# Editing an antibody against ribosomal protein uL23

The target is large ribosomal subunit protein uL23 from Alphaproteobacteria: MKKLSAYDVIVSPVITEKATLVSEANQIIFNVAPRATKTEIKAAVEQLFKVKVTAVNTLVRKGKLKTFRGRRALQSDTKKAIVTLAEGQHIDISTGL

The starting binder is an antibody Fv: VH: EVQLVQSGAEVKKPGASVKVSCKASGYSFTFGIFHWVRQAPGQGLEWIGGIIVFFGYTFYRRKFQGRVTMTADTSTSTVYMELSSLRSEDTAVYYCAREGYETDDAFAYWGQGTLVTVSS VL: DVQVTQSPSSLSASVGDRVTITCRSSQSIDPNFPSNSLSWYLHKPGKAPQLLIYEISNRASGVPDRFSGSGSGTDFTLTISSLQPEDFATYYCQQSYGLSVTFGQGTKVEIK

Backbone model:
Amino acid sequence: MKKLSAYDVIVSPVITEKATLVSEANQIIFNVAPRATKTEIKAAVEQLFKVKVTAVNTLVRKGKLKTFRGRRALQSDTKKAIVTLAEGQHIDISTGL
Amino acid sequence: EVQLVQSGAEVKKPGASVKVSCKASGYSFTFGIFHWVRQAPGQGLEWIGGIIVFFGYTFYRRKFQGRVTMTADTSTSTVYMELSSLRSEDTAVYYCAREGYETDDAFAYWGQGTLVTVSS
Amino acid sequence: DVQVTQSPSSLSASVGDRVTITCRSSQSIDPNFPSNSLSWYLHKPGKAPQLLIYEISNRASGVPDRFSGSGSGTDFTLTISSLQPEDFATYYCQQSYGLSVTFGQGTKVEIK
Repeated sequence: MKKLSAYDVIVSPVITEKATLVSEANQIIFNVAPRATKTEIKAAVEQLFKVKVTAVNTLVRKGKLKTFRGRRALQSDTKKAIVTLAEGQHIDISTGL
Repeated sequence: EVQLVQSGAEVKKPGASVKVSCKASGYSFTFGIFHWVRQAPGQGLEWIGGIIVFFGYTFYRRKFQGRVTMTADTSTSTVYMELSSLRSEDTAVYYCAREGYETDDAFAYWGQGTLVTVSS
Repeated sequence: DVQVTQSPSSLSASVGDRVTITCRSSQSIDPNFPSNSLSWYLHKPGKAPQLLIYEISNRASGVPDRFSGSGSGTDFTLTISSLQPEDFATYYCQQSYGLSVTFGQGTKVEIK
């Protein structure tokens, strides 16, 4: 996978109080492209952060209809990935803002 | 073609800080991974750390953790390294380097180097 | 923290000689780990380092055929098949493990 393709898969790390607690369990949460597969997410994280990934779990939040200027529009789906790293490997997202 | 141009030489007193800049041109800055490497007089190359520009994600050699800060400014295509609490052993030529797109983990592009001298 | 040791620290050679430099890593290169590689650089005083070999054995763009890299596990070799006048320099190996980078201490190749 080319690095440019990996940047299309991984959008941003999720930096919240809950995500910080998950990092102690060797897990990192990312916002990812809605159509990205677990295999693509694993490959992209490994390529971009040069780590070994042992598991990927995803959560999809369906877009909602919203009104804008009196018109109804469907918001796009969003997807998060919980990425589990191999033992002894870390991604420290608390300082990367 | 990628070019990295660094800021000029610096002379500092112990306890001060230094901030070295590295301006990139010729290829995508935002998708770059930049590293900093130094060479003290009579010594070999020593890796300091780096930054994944797209995420603003920094990673430092443990020896420098707490004393070094690396940043990137996409509007000027410039990466920075700031080293604080300077000591005489920090006297070195500081290089910025960029990973090559197809040379995985290897530093294909290098700046000209910036001499930092720490003396009383 | 990966340790990387080069051998020899220096050598004297003549133009046309075959030169071999070795690099030993404290941590094995894992072929199944996506960012676990070894590279070689040439460095002359007053100039920036120059990439010669990446991913153990691939020549960087513009690097002459006389340079070759080999090795596996913890042991790696840079070979210069026929030393040229422009090859007198200090050579460094670099091991990457994840985002972490370690350079060998360098091998100075001097004219005999």

The site on the target includes helical residues Ala6 to Asp8 and Glu46 to Phe49, strand residues Val11 to Pro13, and loop residues Lys50 to Lys52 and His90 to Ile93. Binder residues are labelled heavy-chain or light-chain, and numbering runs sequentially along each chain.

All structures and binding effects here are computed, and none has been tested experimentally. Each design is compared with the parent sequence, meaning the best one so far.

## Design 1

Q: Heavy-chain Phe55 rests against target Tyr7, Ile10, Ser12, Pro13, Leu48 and Phe49, and light-chain Leu99 against target Lys50. Does a variant with heavy-chain Phe55Met and light-chain Leu99Glu bind less well than the parent sequence?

A: Yes, it is predicted to bind less well. No reliable pose emerges. Losing the ring may disrupt a broad hydrophobic contact, but either edit could be responsible.

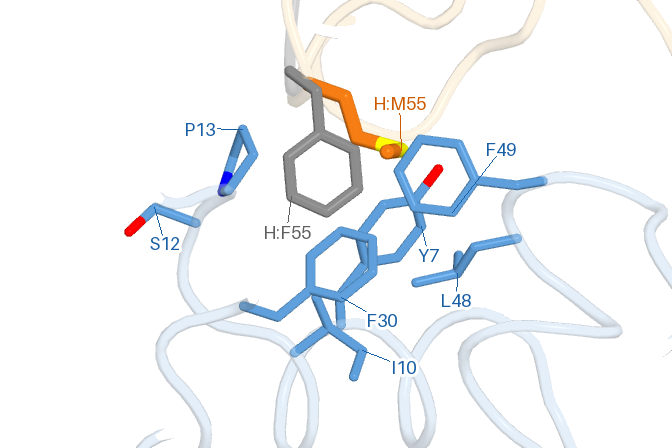
Heavy-chain Phe55Met is overlaid on the earlier pose, with the old side chain gray, the new one orange, and target residues including Tyr7, Pro13 and Phe49 blue. Here and below, any dashes link polar atoms that lie close in one sampled model; the text follows the consensus of the predictions, so the two can differ.

## Design 2

Q: Light-chain Leu99 still lies against target Lys50. Does Leu99Asn alone undermine what the parent sequence does well?

A: Yes, it undermines predicted binding. The pose is again uncertain, though a short polar side chain may be a poor partner for the hydrocarbon stem of target Lys50.

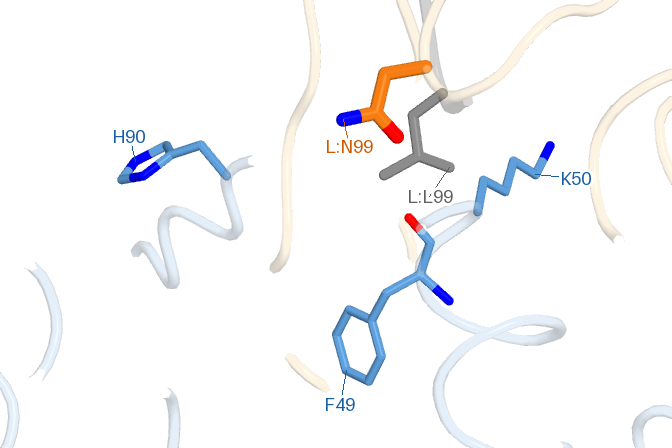
Light-chain Leu99Asn is shown with target Phe49, Lys50 and His90.

## Design 3

Q: Heavy-chain Ile52 touches target Phe49, and light-chain Leu99 touches target Lys50. Would a variant with heavy-chain Ile52Leu and light-chain Leu99Lys outcompete the parent sequence?

A: Yes, the prediction suggests it would, and both edits carry forward. Heavy-chain Leu52 reaches target Leu48 as well as Phe49. Light-chain Lys99 stays against target Lys50 and hydrogen-bonds to the target His90 backbone, although heavy-chain Tyr57 loses its bond to the target Asp92 backbone. Lysine may suit this spot by combining a long stem with a polar tip, but neither edit can be credited separately.

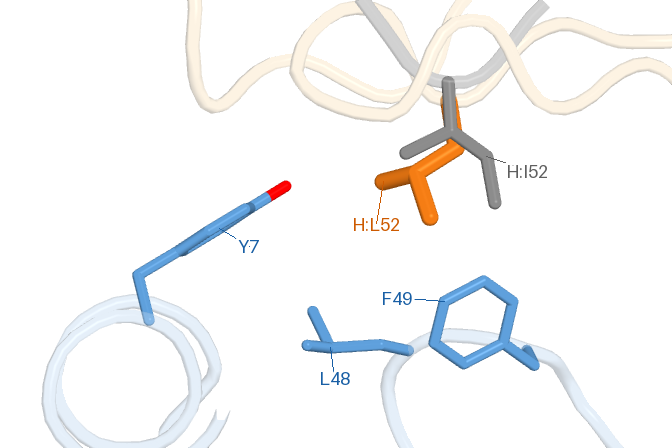
Heavy-chain Ile52Leu is shown with target Tyr7, Leu48 and Phe49.

## Design 4

Q: Heavy-chain Asp104 forms a salt bridge with target Lys3 and a hydrogen bond with target Gln47. What is the expected effect of Asp104Phe?

A: It is expected to enhance binding, and it joins the parent sequence. The ring settles against target Tyr7, Gln47 and Leu48, while light-chain Asp30 gains a salt bridge to target Lys52. Covering this largely nonpolar patch probably repays the lost polar interactions.

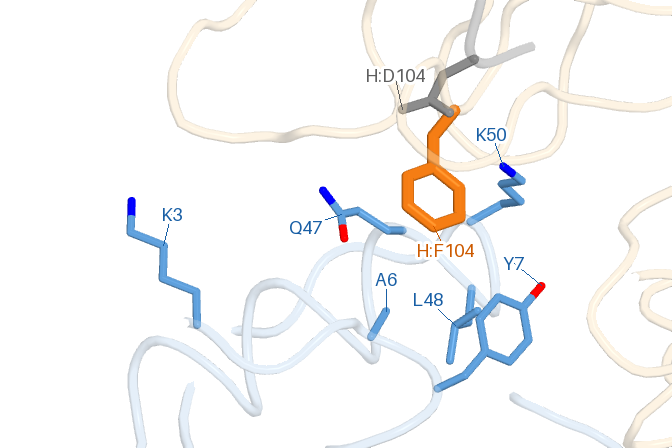
Heavy-chain Asp104Phe is shown with target Lys3, Tyr7, Gln47 and Leu48.

## Design 5

Q: Heavy-chain Tyr57 contacts target Phe49 and Ile91 and hydrogen-bonds to the backbone of that phenylalanine. Is Tyr57Ile an upgrade?

A: No, it is a large predicted downgrade. Isoleucine retains only the packing against target Phe49, and nearby heavy-chain Leu52 and Phe55 also lose contacts. Tyrosine's reach and hydroxyl probably help seat the whole loop.

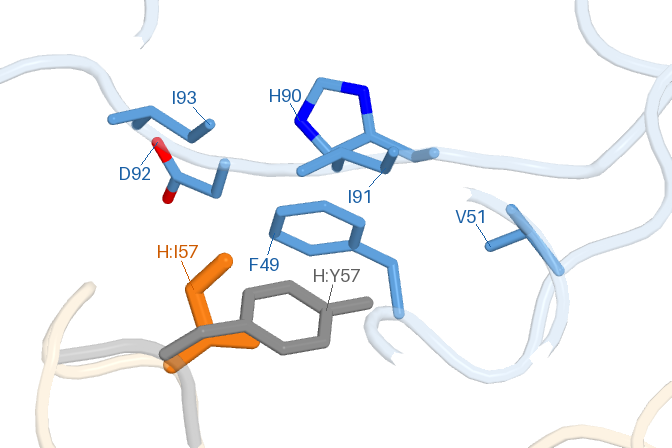
Heavy-chain Tyr57Ile is shown with target Phe49, Ile91 and Asp92.

## Design 6

Q: Heavy-chain Gly56 grazes target Leu97, while light-chain Phe33 lies against target Glu46, Val51 and Lys52. Would heavy-chain Gly56Leu with light-chain Phe33Gln hurt the binder's grip?

A: Yes, the pair weakens predicted binding. The leucine finds no lasting partner. The glutamine hydrogen-bonds to target Lys52, but the ring's packing disappears, as does the salt bridge from light-chain Asp30. That may be a poor trade, though replacing a flexible glycine could also cost something.

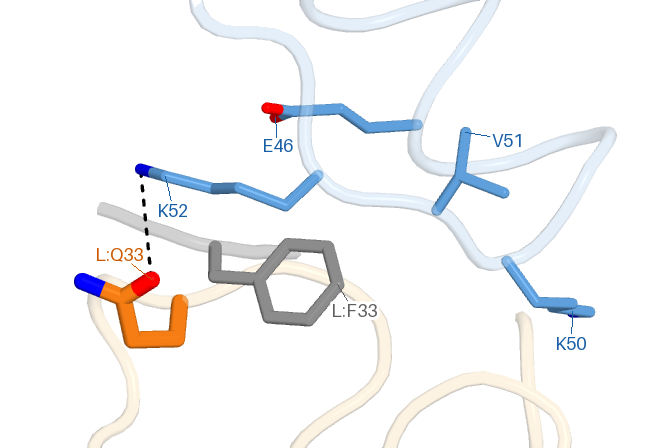
Light-chain Phe33Gln is shown with target Glu46, Val51 and Lys52.

## Design 7

Q: Light-chain Ser35 hydrogen-bonds to the target Glu46 backbone and touches target Lys50. Does the Ser35Arg variant bind less well than the parent sequence?

A: Yes, less well in the prediction. Arginine only brushes target Gln47, and light-chain Asp30 and Lys99 lose polar links to target Lys52 and Lys50, respectively. A long, positive side chain probably fits poorly so near these lysines.

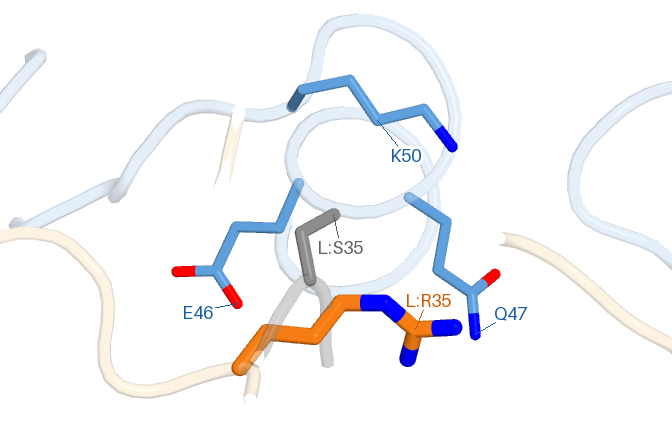
Light-chain Ser35Arg is shown with target Glu46, Gln47 and Lys50.

## Design 8

Q: Heavy-chain Phe31 leans on target Tyr7 and hydrogen-bonds to it through its own backbone. Does Phe31Lys undermine what the parent sequence does well?

A: No, it is predicted to build on it, and the edit is kept. Lysine still lies against target Tyr7 and adds a salt bridge to target Asp8. Its stem apparently replaces enough of the ring's packing for the added charge pair to pay off.

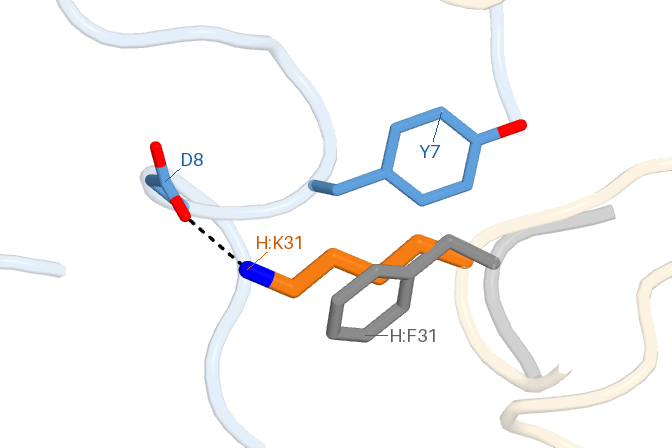
Heavy-chain Phe31Lys is shown with target Tyr7 and Asp8.

## Design 9

Q: Heavy-chain Leu52 contacts target Leu48 and Phe49, and light-chain Phe33 contacts target Glu46, Val51 and Lys52. Would a variant with heavy-chain Leu52Asn and light-chain Phe33Met outcompete the parent sequence?

A: No, it is predicted to lose. Asparagine hydrogen-bonds to the target Leu48 backbone, while methionine makes no persistent contact. Lost hydrophobic packing at either position could explain the decline.

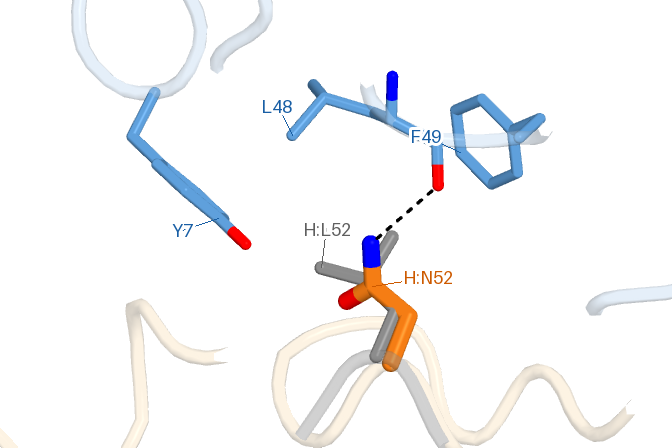
Heavy-chain Leu52Asn is shown with target Tyr7, Leu48 and Phe49.

## Design 10

Q: Heavy-chain Ile33 touches target Leu48, and heavy-chain Phe104 covers target Ala6, Tyr7, Gln47 and Leu48. What is the expected effect of Ile33Pro with Phe104Asp?

A: They are expected to diminish binding greatly. Proline only skims target Tyr7, aspartate hardly reaches target Gln47, and the salt bridge to target Asp8 is lost. Reversing the edit from design 4 probably accounts for part of the drop, and proline may also distort its loop.

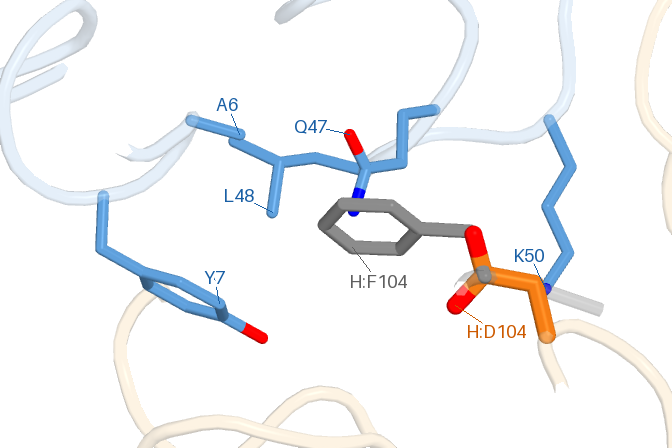
Heavy-chain Phe104Asp is shown with target Ala6, Tyr7, Gln47 and Leu48.

## Design 11

Q: Heavy-chain Ile33 sits against target Leu48 in the parent sequence. Is Ile33Trp an upgrade?

A: No, it is a predicted downgrade. Tryptophan hydrogen-bonds to the target Leu48 backbone and touches target Lys50, but heavy-chain Leu52, heavy-chain Phe55 and light-chain Lys99 all give up existing contacts. The bulky ring may be crowding its neighbours.

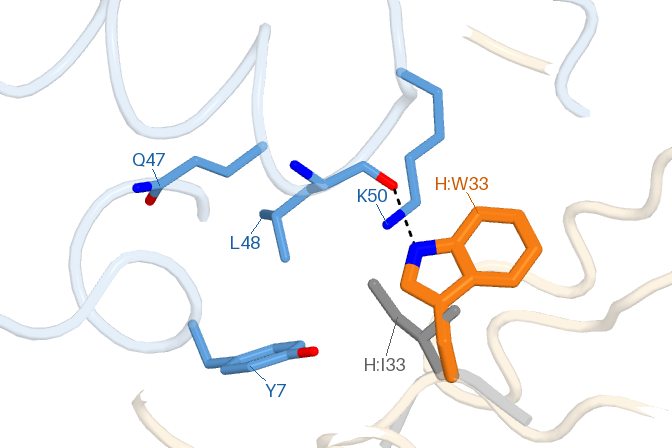
Heavy-chain Ile33Trp is shown with target Tyr7, Leu48 and Lys50.

## Design 12

Q: Heavy-chain Phe54 grazes target Val11, while heavy-chain Tyr101 contacts target Ser5 and Tyr7 and hydrogen-bonds to that serine. Would Phe54Ser with Tyr101Ile hurt the binder's grip?

A: No, they improve the predicted grip, and both enter the parent sequence. Neither new residue stays in touch with the target, though heavy-chain Phe55 now reaches target Phe30. The loops may settle differently, but the contacts do not clearly explain the gain.

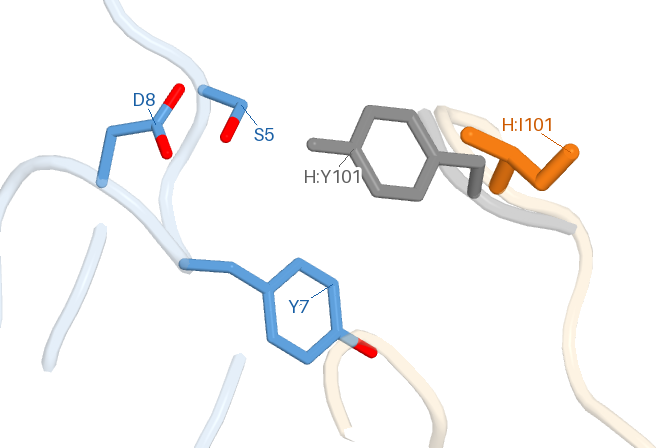
Heavy-chain Tyr101Ile is shown with target Ser5, Tyr7 and Asp8.

## Design 13

Q: Heavy-chain Phe104 covers target Ala6, Tyr7, Gln47 and Leu48, and light-chain Gly98 brushes target Lys50. Does a variant with heavy-chain Phe104Leu and light-chain Gly98Asn bind less well than the parent sequence?

A: Yes, its computed binding is weaker. Leucine keeps target Tyr7 and Gln47 but misses Ala6 and Leu48, and asparagine makes only glancing contacts. The patch may need a ring's breadth as well as hydrophobicity, although the asparagine could share the blame.

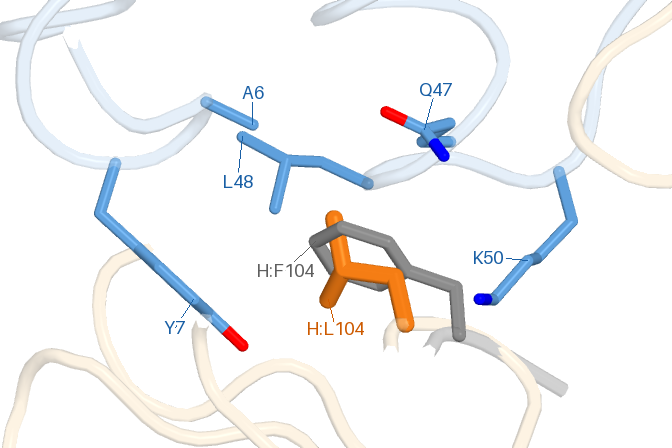
Heavy-chain Phe104Leu is shown with target Ala6, Tyr7, Gln47 and Leu48.

## Design 14

Q: Heavy-chain Tyr57 engages target Phe49 and Ile91, while heavy-chain Phe104 spans target Ala6, Tyr7, Gln47 and Leu48. Does Tyr57Lys with Phe104Ser undermine what the parent sequence does well?

A: Yes, the pair undermines modelled binding. Lysine scarcely reaches target Asp92, and serine keeps only target Gln47. Losing either ring is probably costly, in line with designs 4 and 5.

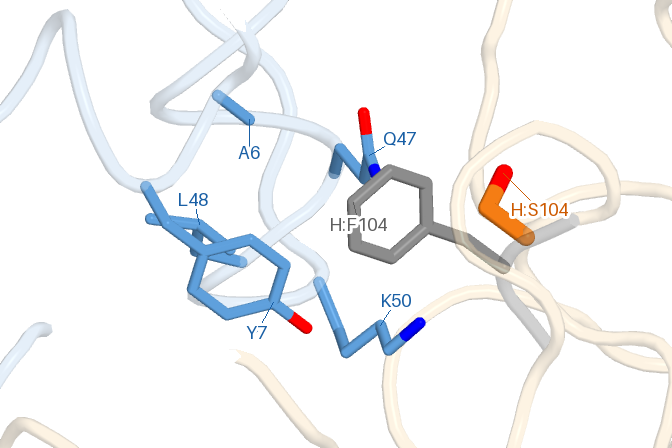
Heavy-chain Phe104Ser is shown with target Ala6, Tyr7, Gln47 and Leu48.

## Design 15

Q: Heavy-chain Asp105 forms a salt bridge with target Lys50, which light-chain Gly98 lightly touches. Would a variant with heavy-chain Asp105Glu and light-chain Gly98Glu outcompete the parent sequence?

A: Plausibly not; they are predicted to be evenly matched, so the parent sequence stays. Heavy-chain Glu105 preserves the bridge and lies against target Lys50, while light-chain Glu98 hydrogen-bonds to target Gln89. The added contacts may only offset the cost of ordering longer side chains.

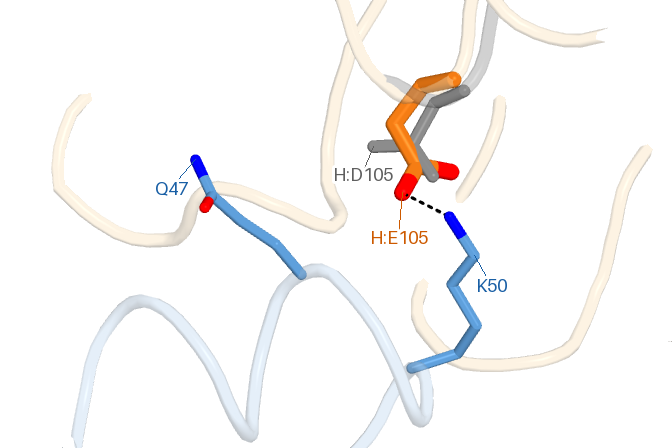
Heavy-chain Asp105Glu is shown with target Gln47 and Lys50.

## What the target wants from a binder

The best overall is design 12: VH: EVQLVQSGAEVKKPGASVKVSCKASGYSFTKGIFHWVRQAPGQGLEWIGGILVSFGYTFYRRKFQGRVTMTADTSTSTVYMELSSLRSEDTAVYYCAREGIETFDAFAYWGQGTLVTVSS VL: DVQVTQSPSSLSASVGDRVTITCRSSQSIDPNFPSNSLSWYLHKPGKAPQLLIYEISNRASGVPDRFSGSGSGTDFTLTISSLQPEDFATYYCQQSYGKSVTFGQGTKVEIK

It carries heavy-chain Phe31Lys, Ile52Leu, Phe54Ser, Tyr101Ile and Asp104Phe, plus light-chain Leu99Lys. It is predicted to bind far better than the start, with a confidently modelled interface.

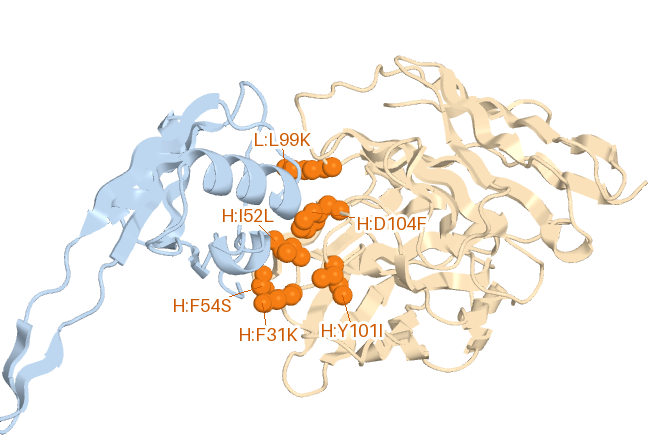
The final complex shows the target in pale blue and the binder in pale orange, with side chains that differ from the start as orange spheres.

The predictions favor a hydrophobic core around target Tyr7, Leu48 and Phe49. The clearest evidence supports heavy-chain Phe104, whose ring spans the helical patch, and heavy-chain Tyr57, which combines packing with a hydrogen bond. Heavy-chain Ile33 fares better than a bulky tryptophan. Heavy-chain Leu52 and Phe55, along with light-chain Phe33 beside target Val51, also appear useful, though they are changed only in paired edits.

Around that core, the predictions favor complementary charges: heavy-chain Lys31 for target Asp8, acidic side chains at heavy-chain 99 and 105 for target Lys50, and light-chain Asp30 for target Lys52. Small light-chain Ser35 and long light-chain Lys99 each reach the target's backbone.

The predictions disfavor removing the core rings, putting bulky residues at heavy-chain 33 or light-chain 35, and placing a short polar side chain at light-chain 99. A new hydrogen bond tends not to help when existing packing is lost along the way.